Designing a minibinder for a Chitinophaga toxin

This site on a Chitinophaga toxin posed a familiar chemical problem: a patch of nonpolar side chains surrounded by lysines and glutamates. Covering nonpolar surface is generally favorable, but stripping water from the charges beside it is costly unless they find new partners. The candidate for the job was a minibinder of 94 residues. Every structure and outcome described here was computed, and none was measured in an experiment.

The target sequence, which may be a single domain of the toxin: MEKLYIENYLKALHHKIKVGGIIKYVDDEKKNSMALLVMELPLGERKKVIEELRVEDYIGGPIENKGSADAPVVWVFGKMIREYEVCIKISIGEKNDSPICISFHPAKEPMVYPFKHQ

The starting binder: NSSSFLSISGLSEEDRRRLAKKARKLLELRKAGKSDEEFLRTARGIIREIAGADAEFSRSDVRQLKSNLKDNGIDPREAAFLAYYFVRGYEEEN

The predicted pose of the binder on its target:
Amino acid sequence: MEKLYIENYLKALHHKIKVGGIIKYVDDEKKNSMALLVMELPLGERKKVIEELRVEDYIGGPIENKGSADAPVVWVFGKMIREYEVCIKISIGEKNDSPICISFHPAKEPMVYPFKHQ
Amino acid sequence: NSSSFLSISGLSEEDRRRLAKKARKLLELRKAGKSDEEFLRTARGIIREIAGADAEFSRSDVRQLKSNLKDNGIDPREAAFLAYYFVRGYEEEN
């Protein structure tokens, strides 16, 4: 994966958020809702973290969603928020759709950042 | 007098040490690459054994749990990780 592809993805994601102003979250899954509780994360903080993602935060993707070639791909980023290493999974969606943050919760295992310190 | 709640301040000093010791064994399971489901099941079992089956988590309980783990020598990042999985394991059961 080249840095340029990740940079272009982030530019597109950040532009979409800037124009549309909304990120959708999957908070009905317990792994995400319990993360909010445990981390005591203010609601606006997730959007701020996503808006500040950089190439150095990249973990993996694009990853094909299961079961459909038409489903949006998923990109994975990592970020330290205080003592938590947080796994962030985002689908940017189609041109007119809001981005979806599918995961925002502590990672089970330490994550590897291919472009950190490069 | 009230229903059973997970409260670290309500645990004996012995039970707080037992919790920390069992939590360290859970970190060993993480290194062994156990599935998320197996990890959650194990974390839930630890809480049930030490605090009882009817515990509820509040933000205060989460802070006290992290503090107890750290007071027993667990690194702050590991304590945060463990607290998340203890809460998840408990809440996903109930």

In the starting model, helices 3 and 4 of the binder lay against a target helix carrying M34, A35, L37 and V38. Around that patch stood the target's acidic E40 and E83 and its basic K30, K31 and K108. Both chains had a tyrosine numbered 84, so each Y84 is identified by its owner. In every round, a script edited the working design, meaning the best one so far, and the variant was compared with it.

Round 1. The edit K66F, in helix 3, scored about level with the working design and was not kept. The lysine had formed a salt bridge with target E83 and a hydrogen bond with target Y84, whereas the phenylalanine only grazed E83. Elsewhere, binder V87 picked up contact with target M34. The lysine's polar bonds therefore seemed dispensable, or else the new packing made up for them.

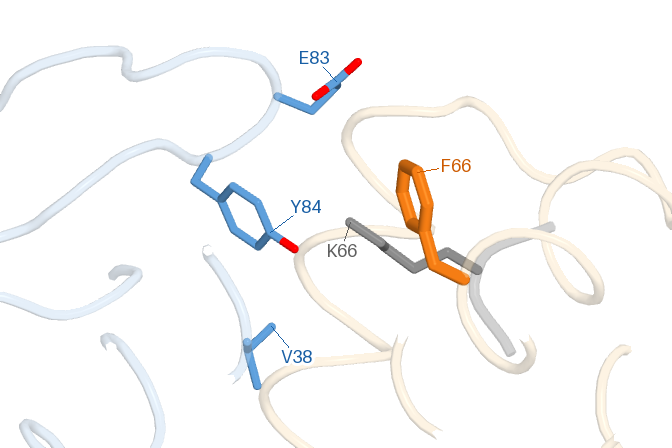
K66F beside target V38, E83 and Y84, with the old side chain in gray, the new one in orange and target residues in blue. Dashes in these pictures mark polar contacts in a single prediction; the text goes by what most predictions agree on, which may be fewer bonds.

Round 2. D36A/A80L scored below the working design and was dropped. In helix 2, D36 had rested against target K108, while A80 in helix 4 had sat against target E83 and Y84. The variant could not be placed reliably on the target, so its contacts were unknown. Leucine may have been too large for the alanine's space, or removing an acid near a lysine may have hurt.

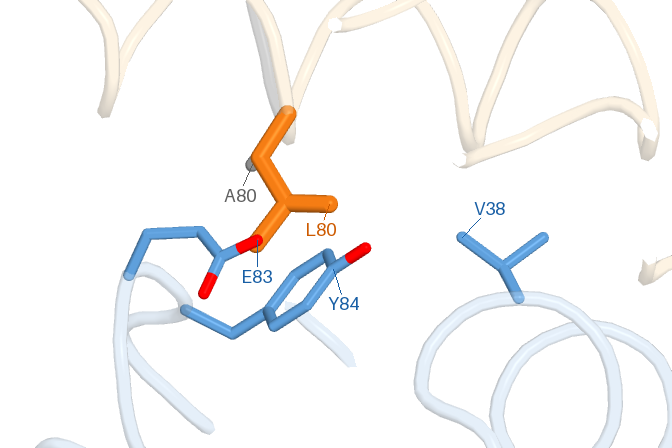
A80L near target V38, E83 and Y84, with the variant laid onto the earlier design's pose.

Round 3. With R59H/A80W/R88D, the binder scored far below the working design. R59 in helix 3 had touched target L37 and paired with E40, and R88 in helix 4 had lain along target K31 and M34. No dependable binding arrangement emerged. Tryptophan in place of the small A80 plausibly crowded target E83 and Y84, but two arginines disappeared in the same step, so the blame could not be assigned.

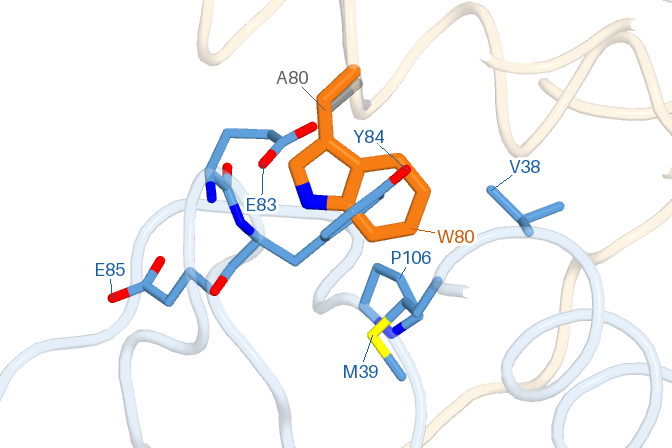
A80W superimposed on the earlier design's pose, among target V38, M39, E83, Y84, E85 and P106.

Round 4. R88P, made alone, scored far below the working design. The arginine's long side chain had covered target K31 and M34, and with proline there the model found no convincing complex. Proline lacks the backbone NH that a helix uses for hydrogen bonding, so the edit probably disturbed helix 4 as well as shortening the side chain.

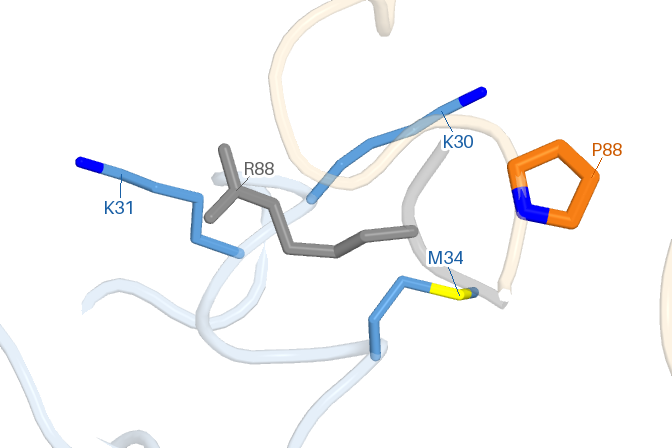
R88P with target K30, K31 and M34.

Round 5. The pair R63F/R88Q scored far below the working design. R63 in helix 3 had made a salt bridge to target E40, which phenylalanine cannot do, and glutamine offered less reach than R88 across target K31 and M34. The variant's position on the target was uncertain. Since glutamine sits comfortably in helices, lost interactions seemed a likelier cause than a broken helix, though either edit could have been responsible.

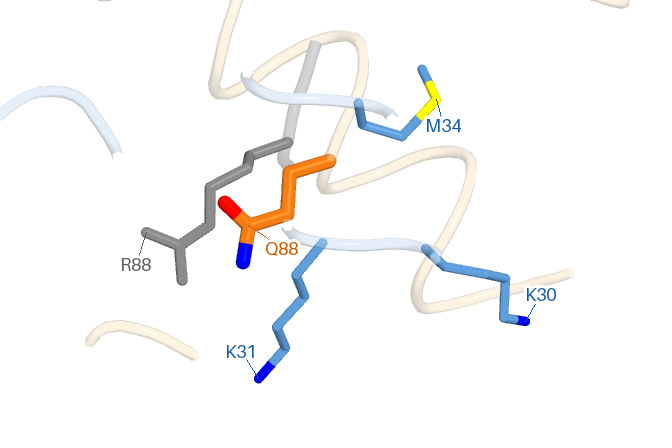
R88Q alongside target K30, K31 and M34.

Round 6. K66E scored below the working design. Where lysine had bonded to target E83 and Y84, the glutamate variant gave no trustworthy pose. Round 1 had given up those same bonds at little cost, so their loss was an incomplete explanation. More likely, placing a negative charge beside target E83 introduced a repulsion that neutral phenylalanine had avoided.

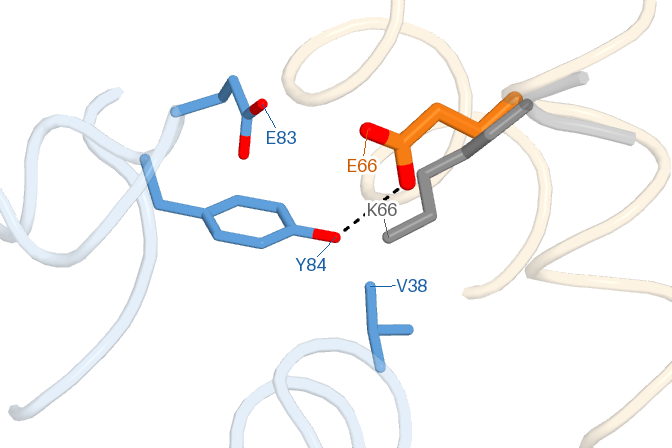
K66E next to target V38, E83 and Y84.

Round 7. R59I/A80V scored about the same as the working design, which remained the starting sequence. Isoleucine preserved the packing against target L37 but gave up the salt bridge to E40, and valine touched target Y84 but no longer E83. Nearby, binder V62 gained contact with target L37, binder R63 settled against target E40, and binder Y85 left target K108. Binder K66 traded its usual partners for a hydrogen bond to the backbone of target V38. The interface apparently absorbed these nonpolar side chains by rearranging.

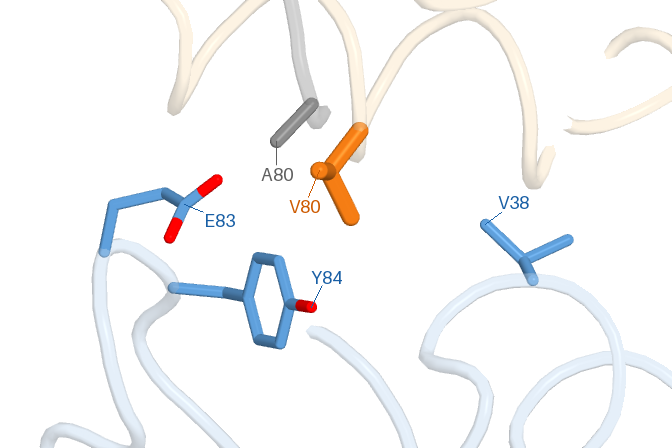
A80V with target V38, E83 and Y84.

Round 8. The combination R30P/Y84H/V87D scored far below the working design. Binder Y84 had been central, touching target M34, A35, V38 and P106 and hydrogen bonding to the backbone of K31. Binder V87 had also covered target V38, while R30 in helix 1 had only brushed target K108. The variant had no well-defined placement, and each edit offered a possible reason: a proline in a helix, a smaller and more polar ring at the center, and a charge against nonpolar surface.

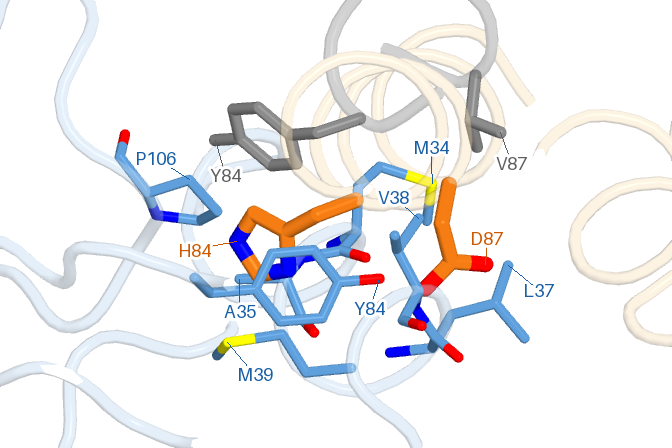
Y84H/V87D laid onto the earlier design's pose, with target M34, A35, L37, V38, M39, Y84 and P106.

Round 9. F81W, in helix 4, scored far above the working design and took its place. Phenylalanine had simply leaned on target K108. Tryptophan hydrogen bonded to the target backbone at A107 and K108, although binder Y85 lost its packing against K108. Unlike phenylalanine, tryptophan has a ring NH that can donate to a backbone carbonyl. This lone edit accounted for the gain, probably by anchoring the target loop while retaining a broad aromatic surface.

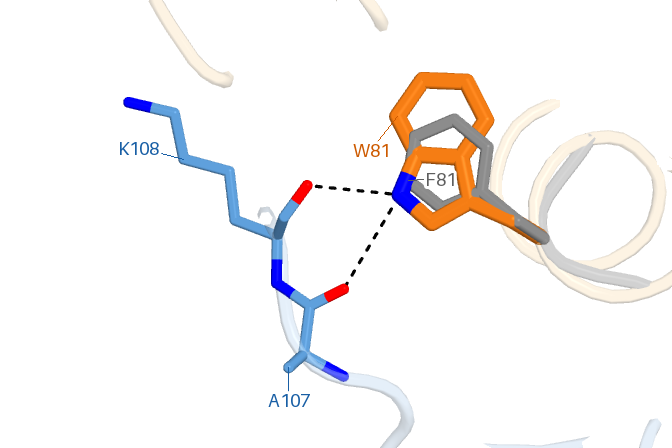
F81W beside target A107 and K108.

Round 10. V62Y/R63N scored far below the working design, which now carried W81. These neighbors in helix 3 had done different jobs, V62 fitting against target V38 and R63 pairing with target E40. No credible complex was predicted after the edits. Tyrosine may have been too bulky for the valine's place, and asparagine may have been too short to reach E40.

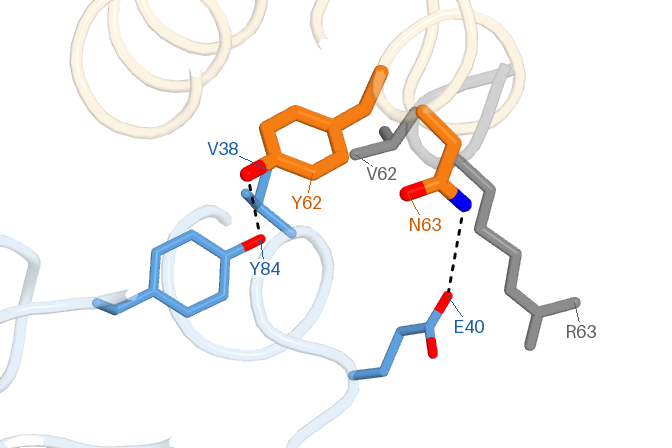
V62Y/R63N with target V38, E40 and Y84.

Round 11. F57V/R63H scored above the working design, and both edits were carried forward. Histidine replaced the arginine's salt bridge to target E40 with a hydrogen bond, suggesting that a polar partner was enough there. Binder position 57, in a loop, had no lasting contact with the target before or after. The contacts did not explain the improvement, and neither edit was tested alone.

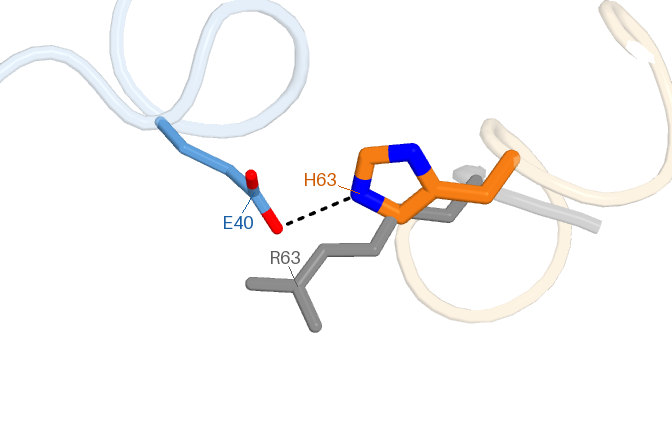
R63H and target E40.

Round 12. The edit R30E, in helix 1, scored far below the working design. By this stage R30 had become more involved, hydrogen bonding to the backbone of target K108 and lying against E109 and P110. With glutamate, the binder could not be positioned with confidence. A carboxylate cannot donate that hydrogen bond and would be expected to repel target E109, which likely explained the drop.

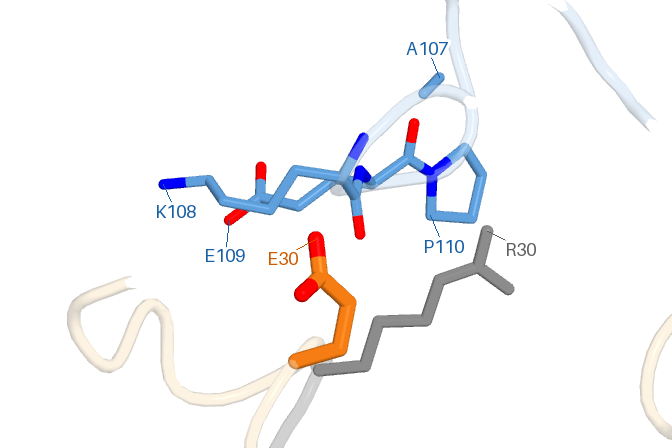
R30E overlaid on the earlier design's pose, near target A107, K108, E109 and P110.

Round 13. K66M/R77W scored far below the working design. K66 had bonded to target E83 and Y84, and R77 in helix 4 had rested on target M80 and E83. The variant's binding geometry was unresolved. Because a nonpolar residue at binder position 66 had been tolerated in round 1, suspicion fell more on the bulky tryptophan, though that comparison involved a different side chain and an earlier design.

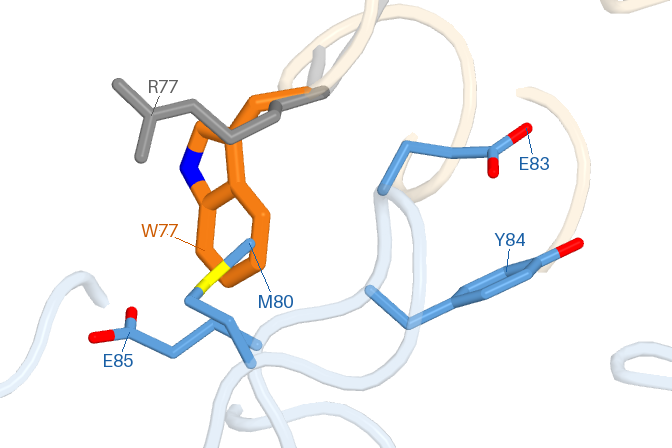
R77W placed on the earlier design's pose, with target M80, E83, Y84 and E85.

Round 14. With F39Y/Y85R/E92D, the binder scored below the working design. In helix 2, Y39 kept the phenylalanine's contact with target K108 and added a hydrogen bond to E109. In helix 4, R85 only skimmed target P106, A107 and K108, much as Y85 had skimmed K108, and the shorter D92 nearly lost hold of target K30. Binder D36 gained packing against target K108, but binder R30 lost its hydrogen bond to that residue's backbone. The losses may have outweighed the new contacts, and an arginine near target K108 may have added repulsion.

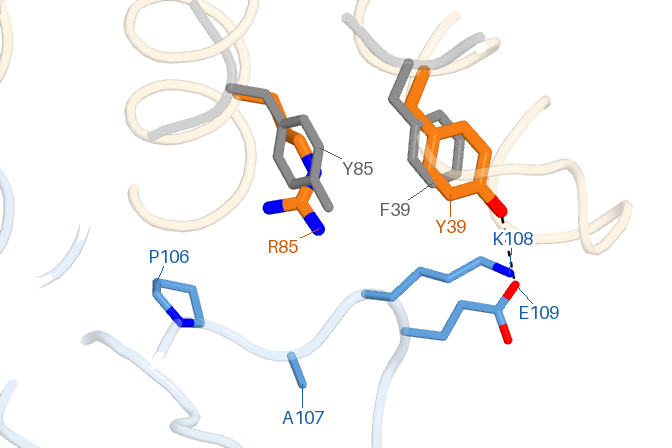
F39Y/Y85R beside target P106, A107, K108 and E109.

Round 15. K66R/R77K/E92M scored below the working design. R66 retained the bonds to target E83 and Y84 and added packing against that tyrosine. K77 still reached target M80 but not E83, and M92 lay against target K30 as glutamate had. Such modest contact changes did not clearly explain the result, although removing the negative charge near target K30 could have contributed.

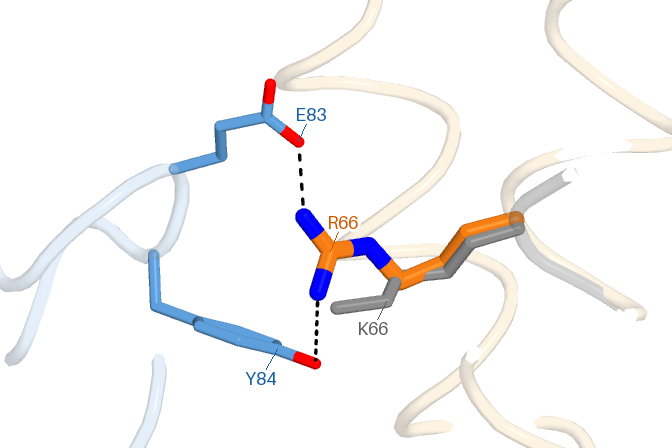
K66R with target E83 and Y84.

Round 16. F5V/K34R/D36E scored above the working design, and all three edits were kept. D36 had been making only glancing contact with target K31 and K108. Glutamate, longer by one methylene group, formed a salt bridge with K31 and packed against K108. In the binder's loops, R34 kept the hydrogen bond from its own backbone to target K108, and position 5 had no stable target contact in either form. The salt bridge was the most visible explanation, but no variant isolated it.

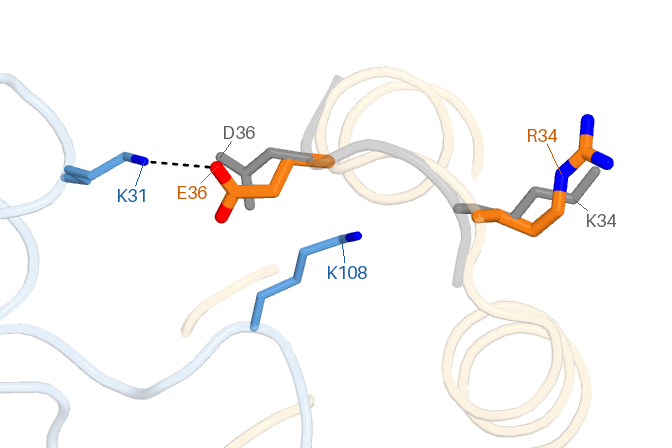
K34R/D36E alongside target K31 and K108.

Round 17. R59K scored about level with the working design and was not adopted. By then R59 lay against target L37 without its original salt bridge, and lysine made the same contact. Together with the isoleucine in round 7, this suggested that the position mainly supplied hydrocarbon surface.

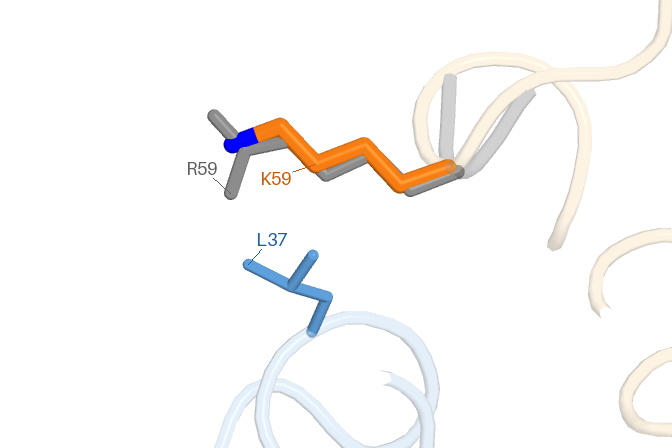
R59K next to target L37.

The best design overall came from round 16. It carried F5V/K34R/D36E/F57V/R63H/F81W, scored far above the starting binder, and had a confidently predicted interface.

Its sequence: NSSSVLSISGLSEEDRRRLAKKARKLLELRKAGRSEEEFLRTARGIIREIAGADAEVSRSDVHQLKSNLKDNGIDPREAAWLAYYFVRGYEEEN

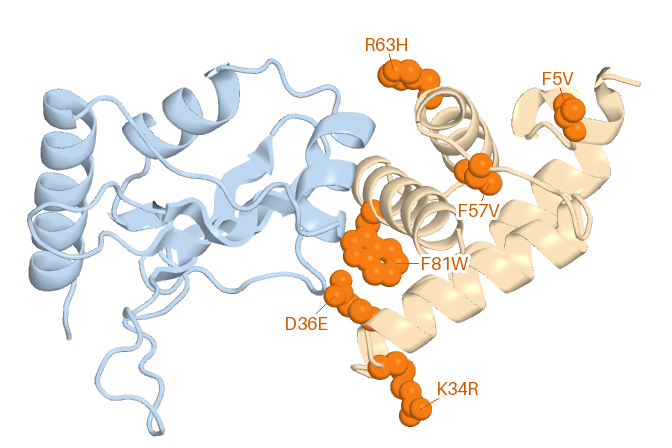
The whole final complex, with the target in pale blue, the binder in pale orange and side chains that differ from the start as orange spheres.

The predictions favored a binder that covered the target's nonpolar helix face with Y84, V62 and V87, flanked by the long R88 over target K31 and M34 and an aliphatic stretch at position 59 against target L37. The clearest gain came from tryptophan at binder position 81, an aromatic hydrogen bond donor for the backbone of target A107 and K108. Around the edge, the preferred design placed R30 against target E109 and P110, a glutamate at 36 within reach of target K31, a hydrogen bonding side chain at 63 for target E40, R77 on target M80, and E92 by target K30. Binder K66 paired with target E83 but appeared replaceable.

Single edits argued against acids at binder positions 30 and 66, both close to target glutamates, and against proline at 88. Less certainly, because the edits came in groups, the predictions also disfavored bulky replacements at 62, 77 and 80, shorter side chains at 88, and a smaller polar ring at 84 or a charge at 87, where the binder met the nonpolar patch.